# Fitting a nanobody to a phosphopantetheine-binding protein

The target is a small phosphopantetheine-binding protein. Its site combines hydrophobic side chains on helices with an acidic loop, and the binder is a 121-residue nanobody.

Target sequence: MTADRVRAIWCREFQRDDISVDDDFFALGGQSLVMVRIQGAYIEELGVEVPMDQMFLNPTVASISAYIESQAATTAP

Starting nanobody: EVQLVESGGGLVQPGGSLRLSCAASGRNFSLYLVGWFRQAPGKGRELVASIFPGDGDTYYPDSVEGRFTISRDNAKRMVYLQMNSLRAEDTAVYYCAARLPRRGYATPPYWGQGTQVTVSS

This is the structural model for those sequences.
């Protein structure tokens, strides 16, 4: 679900297909440019602006997906 | 496991400069992702700089870009934050945080105790 979408974004931006949900962004060779592009993809494709402090603190596909789900669930008129 | 101690905070006038230091203990410091966070009263913690392991790439949010510079000295196990053109809104407790990135599982961040920076005329 969200984790599948996040993993797909990471695979695309890192140009690799061997990313697991427990892999750390910064251990995959993440750099500031890739981090910014992925943040933009979260906004464009998932509708959630993920602050960079959250990307620092939630570095796996699994953990950042949980954060994203928590933000999507709090959108109310 | 790593322990972090910040120093260098203090009182400074607007427009002034201050250099914060983060002394790390523990093995493999060069492999750690390190960031500086700040927290003003009544607000959440905000990332103001990070420095990547390996090539030492850096990230800054727009609020401090061009004014703050993060650097590291792996031999001395030190990370620094040079803060220039300080403003009243930079007043906060500043924390360094470090994480050891690993594939296959999440690692916790380690935090220092914080150092107070006060920008006041």
């Amino acid at each position: 679900m969200t984790a599948d979408r996040v993993r797909a974004i990471w695979c695309r931006e890192f140009q690799r297909d061997d990313i697991s949900v427990d892999d750390d962004f910064f251990a995959l060779g993440g750099q500031s440019l890739v981090m910014v592009r992925i943040q933009g993809a979260y906004i464009e494709e998932l509708g959630v602006e993920v602050p960079m402090d959250q990307m620092f603190l939630n570095p796996t596909v699994a953990s950042i997906s949980a954060y994203i789900e928590s933000q999507a669930a709090t959108t109310a008129p | 496991e790593v322990q972090l101690v910040e120093s260098g905070g203090g009182l400074v006038q607007p427009g002034g400069s201050l250099r914060l230091s983060c002394a790390a203990s523990g093995r493999n410091f060069s492999l750690y992702l390190v960031g500086w966070f700040r927290q003003a009263p009544g607000k959440g913690r905000e990332l103001v700089a990070s420095i990547f392991p390996g090539d030492g790439d850096t990230y800054y949010p727009d609020s401090v870009e061009g004014r703050f510079t993060i650097s590291r000295d792996n031999a001395k196990r030190m990370v620094y934050l040079q803060m220039n053109s300080l403003r009243a809104e930079d007043t906060a407790v500043y924390y360094c945080a470090a994480r050891l990135p690993r594939r296959g599982y999440a690692t916790p961040p380690y935090w220092g105790q914080g150092t107070q920076v006060t920008v006041s005329s």

Every structure and outcome here is a computed prediction, with nothing measured in a lab. Numbering runs sequentially along each chain rather than following an antibody scheme.

In the starting model, binder L33, F37, S50, A97 and R99 surround target F56. The nanobody's CDR2 loop meets the target around S32, while CDR3 runs along the target's acidic D22, D23 and D24. Each step modifies the best design so far, and its substitutions carry forward only if the prediction improves.

## The F56 patch and its rim

Say we put D55N/A97I into the binder: gain, loss or no real change? A predicted loss. Position 55 only grazes target Q31 either way, but I97 gives up alanine's contact with target F56, as do binder F37 and R99. The larger side chain may disturb the fit around that ring.

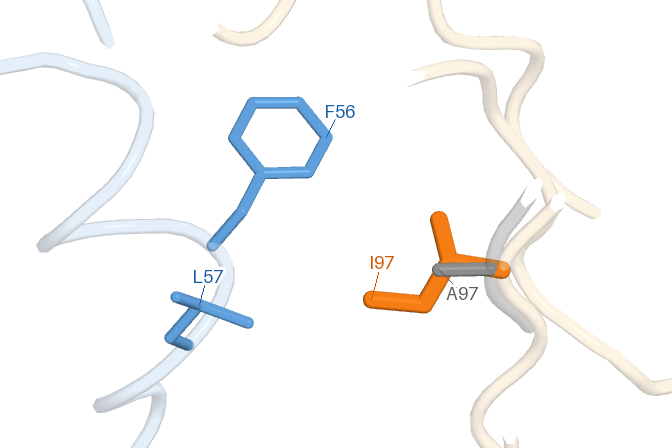
A97I beside target F56 and L57, with the old side chain grey, the new one orange and target residues blue. Dashes in these pictures mark polar contacts in a single prediction; some don't hold up in repeat predictions, and the text doesn't count them.

Is R102S/A106S favourable or unfavourable for binding? Unfavourable, in the model. Both positions only brush the target, yet binder R103 loses its salt bridge to target D18, and binder P109 slips off target L57, suggesting an indirect effect on CDR3.

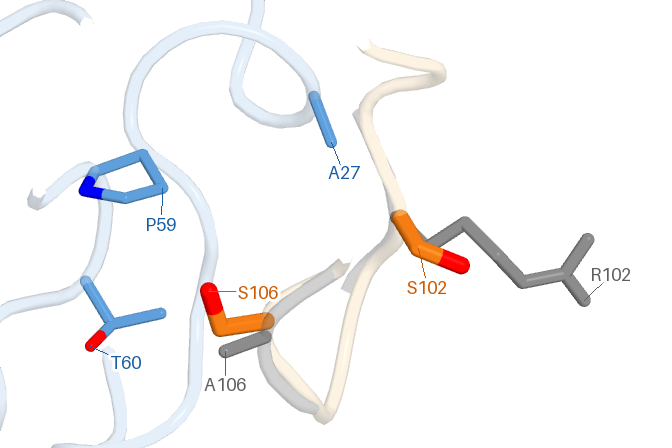
R102S/A106S with target A27, P59 and T60.

Does binding drop with D55V/G104I? Yes, predicted binding drops sharply. V55 loses only a marginal contact, but the backbone hydrogen bonds from binder G104 to target D22 and D23 disappear. Glycine may permit a loop shape that branched isoleucine resists.

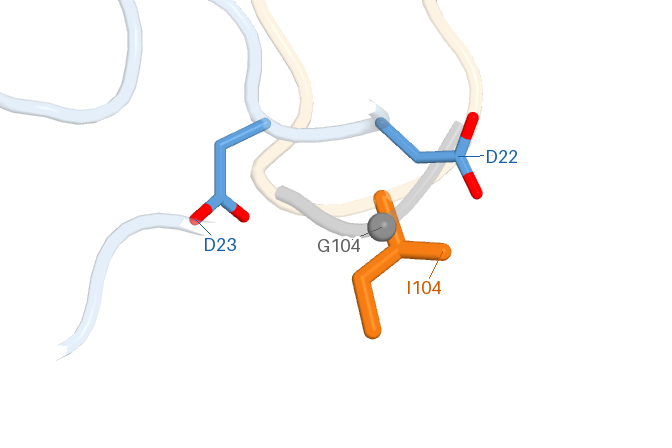
G104I beside target D22 and D23.

Suppose we introduce L33P/A106S: gain, loss or neither? A large computed loss. P33 still lies against target F26 and F56, but binder S50, F52 and Y59 each shed packing, and S106 has no stable contact. Proline may distort the backbone supporting this face.

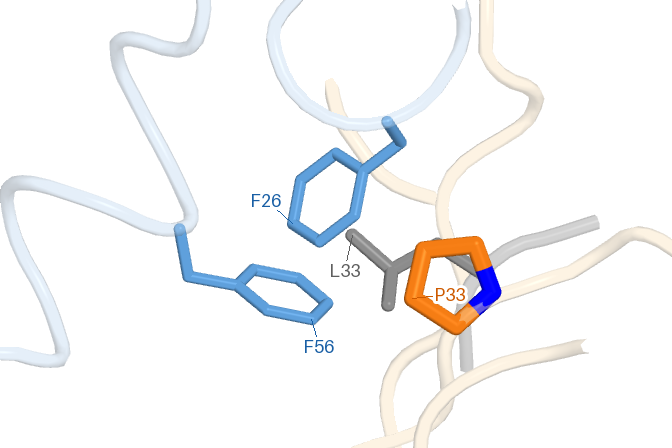
L33P with target F26 and F56.

## CDR3 along the acidic loop

Would P101G/R103S help or hurt? It is predicted to hurt badly. Binder P101 normally rests on target F26 and A27, while binder R103 forms salt bridges with target D18 and D23. The variant cannot be placed reliably, so its new contacts are unknown.

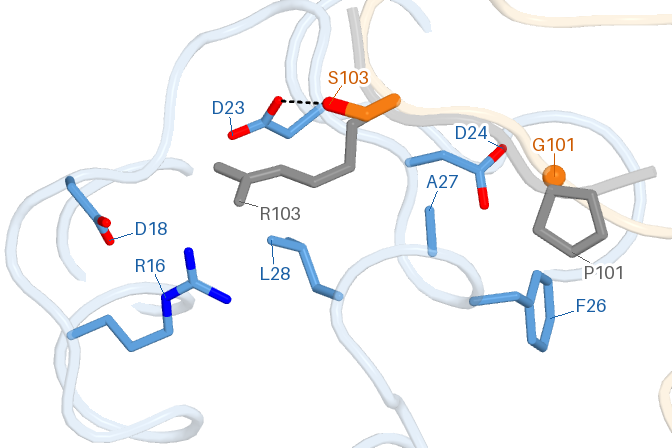
P101G/R103S with target residues including D18, D23, F26 and A27.

Does R102I/R103E weaken binding? Yes, modelled binding falls. I102 stays peripheral. E103 gains a salt bridge to target R16 but brings negative charge near target D23, and binder G104 loses its bond to target D22. Repulsion may contribute.

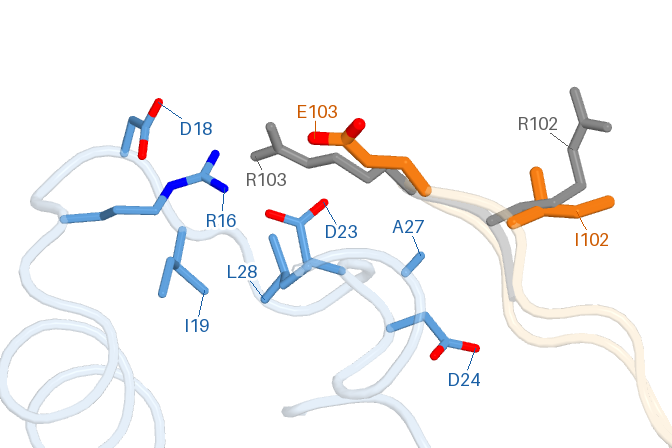
R102I/R103E near target R16, D18, D23 and D24.

With D55N/P101Q, do we gain, lose or stay level? We lose heavily in the prediction, and no dependable pose emerges. Binder D55 hardly engages the target, so the likelier cause is removing P101, whose ring both stiffens the loop and touches target F26 and A27.

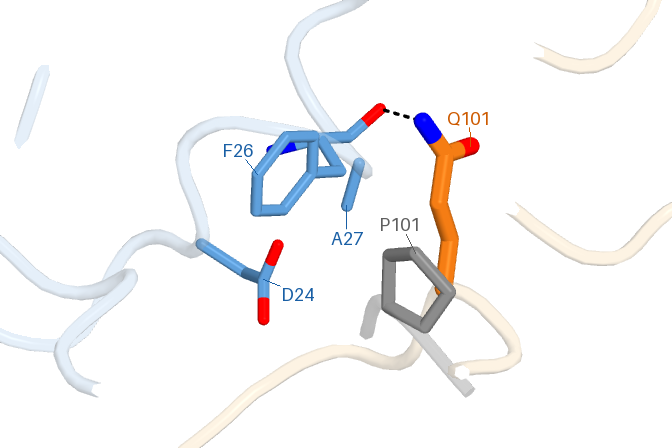
P101Q beside target D24, F26 and A27.

## Between F26 and F56

Is L33I/R99V favourable or unfavourable? Strongly unfavourable, as computed, with the binder's position left uncertain. Binder L33 ordinarily spans target F26 and F56, and binder R99 pairs with target D24 while lying against F56 and P59. Valine has neither arginine's reach nor its charge, though the leucine swap may also matter.

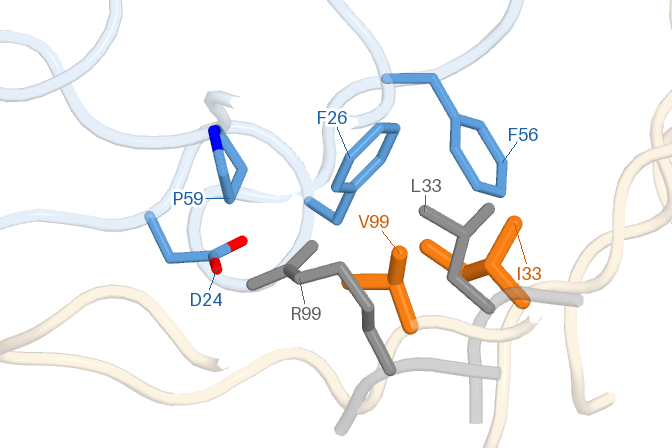
L33I/R99V with target D24, F26, F56 and P59.

Does binding fall with R99I/P101K? Yes, it is expected to fall steeply. The pair removes the arginine facing target D24 and the proline on target F26. The model offers no trustworthy arrangement for their replacements.

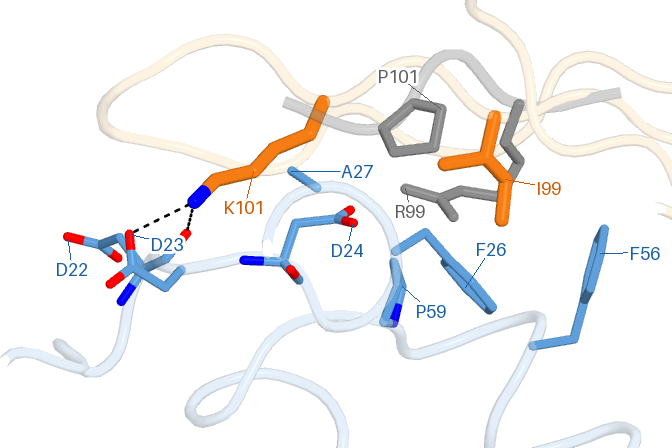
R99I/P101K near target D24, F26, A27 and F56.

Say we try L33Y/Y105R: gain, loss or little change? A large predicted loss. Y33 keeps contact with target F26 and F56, but position 105 loses its backbone bond to target D22, and binder R99 its salt bridge to target D24. Since arginine has the same backbone bonding groups as tyrosine, the loop has probably shifted.

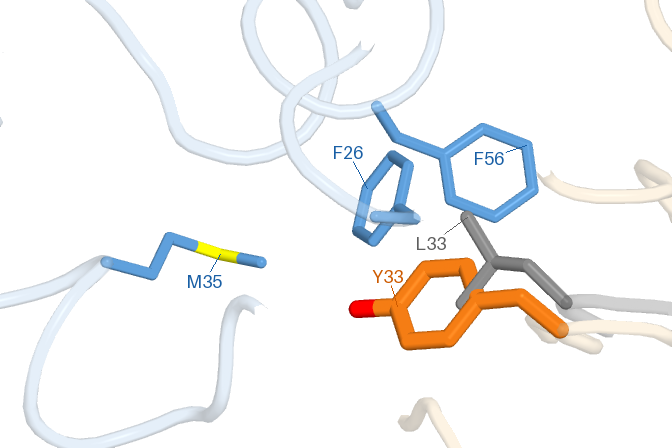
L33Y with target F26, M35 and F56.

Does A97D/R103L work for or against binding? Strongly against, by prediction, and the pose is unresolved. Aspartate puts a charge where alanine meets hydrophobic target F56, which is plausibly costly. Leucine also cannot form arginine's salt bridges, so the blame cannot be separated.

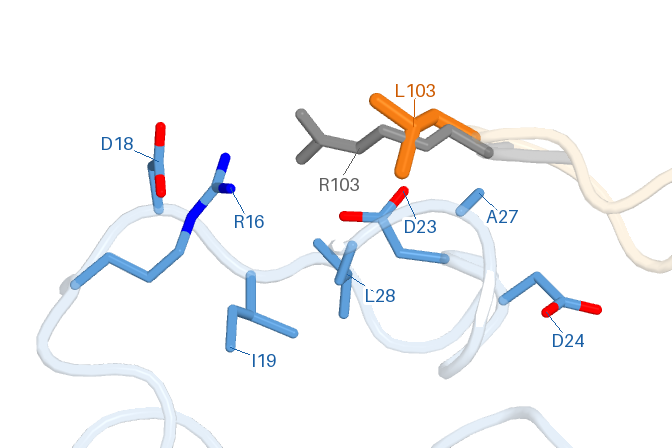
R103L near target D18, D23, A27 and L28.

## Polar contacts and loop shape

Is binding reduced by D57T/G104T? Yes, in the model. T57 lacks aspartate's hydrogen bonds to target S32, while T104 keeps the backbone bond to target D23 but not D22. Either loss could account for the decline.

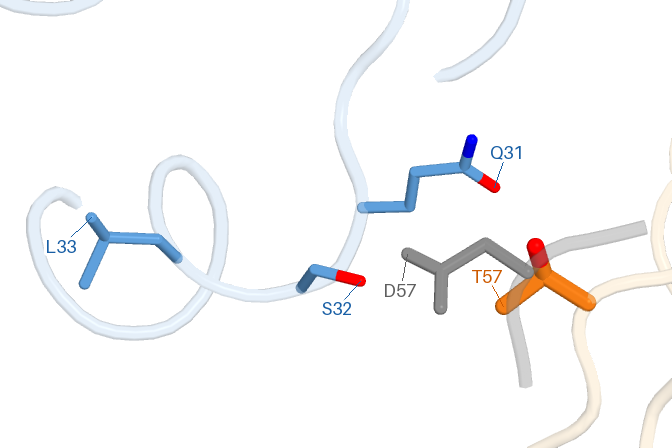
D57T beside target Q31, S32 and L33.

What does R103E/G104N bring: gain, loss or no change? A computed loss. E103 makes no salt bridge and only skims target D23 and A27, and N104 loses the bond to target D22. Every replacement tried for binder G104 loses that bond, which suggests it depends on glycine.

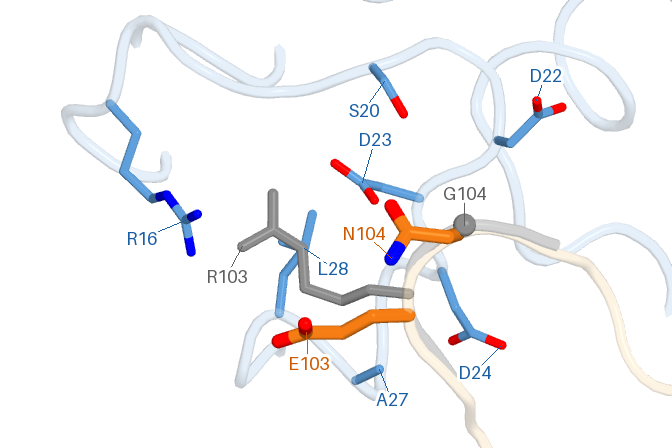
R103E/G104N near target D22, D23 and A27.

Is A97L/A106T helpful or harmful? Harmful to predicted binding. T106 remains marginal. Like isoleucine earlier, L97 leaves target F56, along with binder F37 and R99, reinforcing the idea that this position has little spare room.

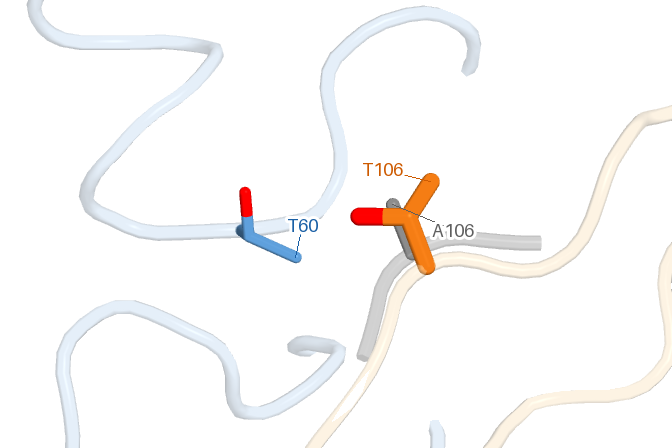
A106T beside target T60.

Does binding drop with R102S/A106G? Yes, the prediction worsens. S102 gains hydrogen bonds to target D24 and G106 sits clear, but binder R99 loses its salt bridge to that aspartate, and binder P101 leaves target F26. The new bonds apparently do not compensate.

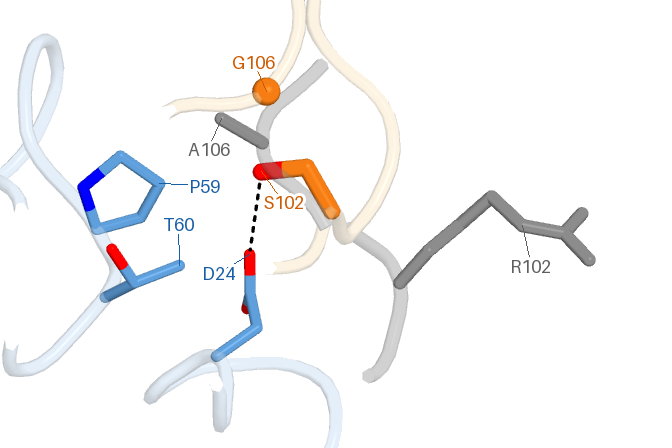
R102S/A106G with target D24, P59 and T60, the old binder overlaid on the new pose.

Suppose we make R99K/R102P: gain, loss or neither? A large modelled loss, with no reliable pose. Lysine keeps the charge but may not reproduce arginine's fit against target D24 and F56. Proline could also restrict the backbone at the lightly engaged position 102.

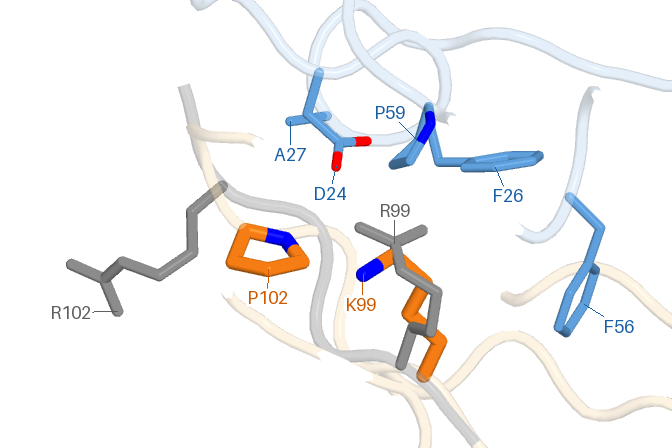
R99K/R102P near target D24, A27, F56 and P59.

Is P53W/L100P favourable or unfavourable? Highly unfavourable in the prediction, which cannot settle on a complex. Neither original residue touches the target consistently, so contacts do not explain this. Removing one proline and adding another may reshape CDR2 and CDR3.

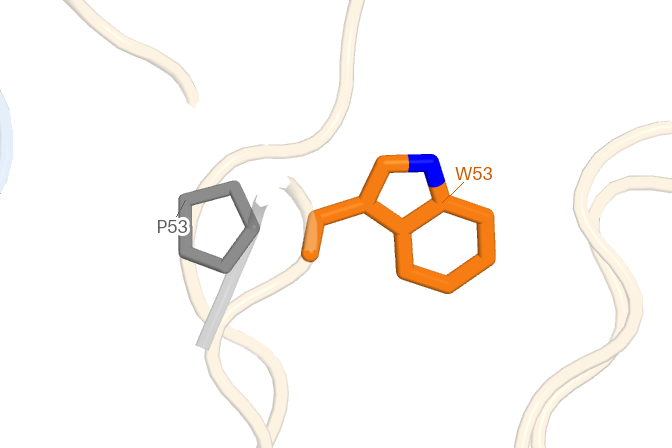
P53W, with no target residue close enough to draw.

## The helical surface and its edges

Does binding drop with G35L/R103M? No, predicted binding climbs, making this the best design so far. L35 packs against target F56, which glycine scarcely reaches, and binder L47, F52 and Y59 join it as F37 withdraws. M103 gives up arginine's salt bridges but lies along target D23, A27 and L28 without putting positive charge near target R16. Better packing or less repulsion could explain the gain, and neither substitution is tested alone.

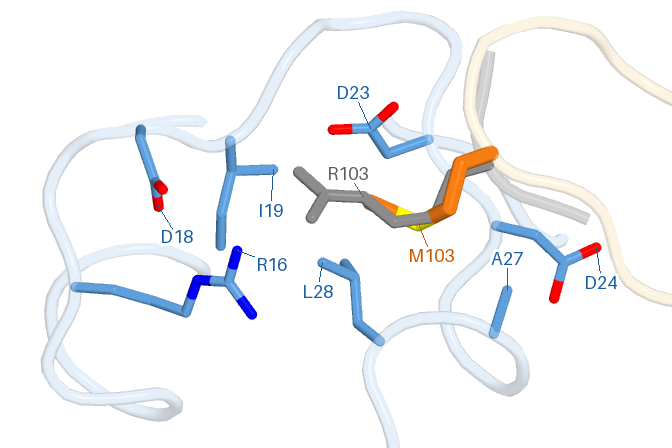
R103M near target R16, D23, A27 and L28.

Say we add D55H/P109I to that design: gain, loss or no real change? A predicted gain, so these substitutions stay too. H55 and I109 only graze target Q31 and L57 respectively, like their predecessors. Binder F52 picks up target G30, but the contacts explain little.

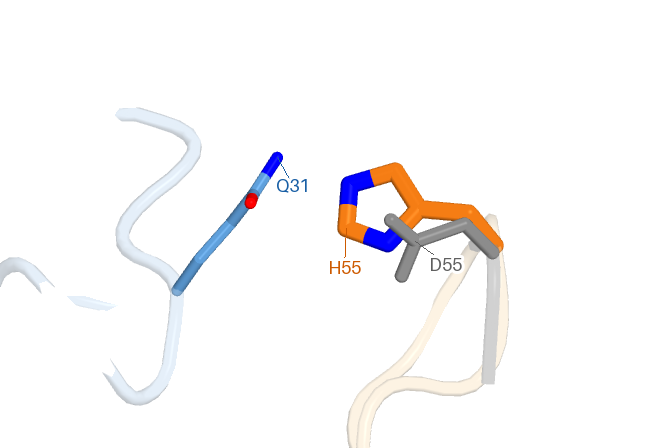
D55H beside target Q31.

## What this target wants

The best design overall carries G35L/D55H/R103M/P109I. It has a confidently modelled interface and is predicted to bind far better than the start.

Final sequence: EVQLVESGGGLVQPGGSLRLSCAASGRNFSLYLVLWFRQAPGKGRELVASIFPGHGDTYYPDSVEGRFTISRDNAKRMVYLQMNSLRAEDTAVYYCAARLPRMGYATPIYWGQGTQVTVSS

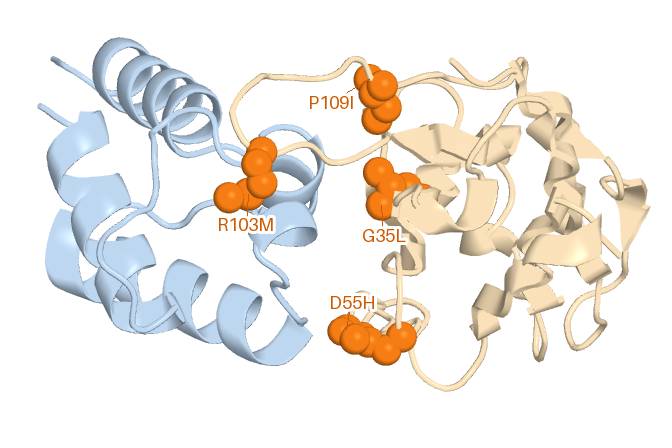
The final complex, with the target pale blue, the binder pale orange and side chains that differ from the start as orange spheres.

The predictions favour a largely hydrophobic enclosure for target F56, built from binder L33, L35, L47, S50, F52 and Y59. Binder L33, F52, P53 and P101 cover target F26, and binder D57 supplies hydrogen bonds to target S32.

Along the acidic loop, they favour backbone hydrogen bonds from binder R102, G104 and Y105, with proline retained at 101 and glycine at 104. Charge pairing appears dispensable at 103, where the best design has methionine. Arginine remains the choice at 99, although in the final model it rests on target P59 without its original salt bridge.

Because the substitutions come in pairs, the warnings are tentative. The predictions argue against bulk or charge at binder position 97, glutamate at 103, new prolines at 33, 100 or 102, and replacing L33, R99, P101 or G104.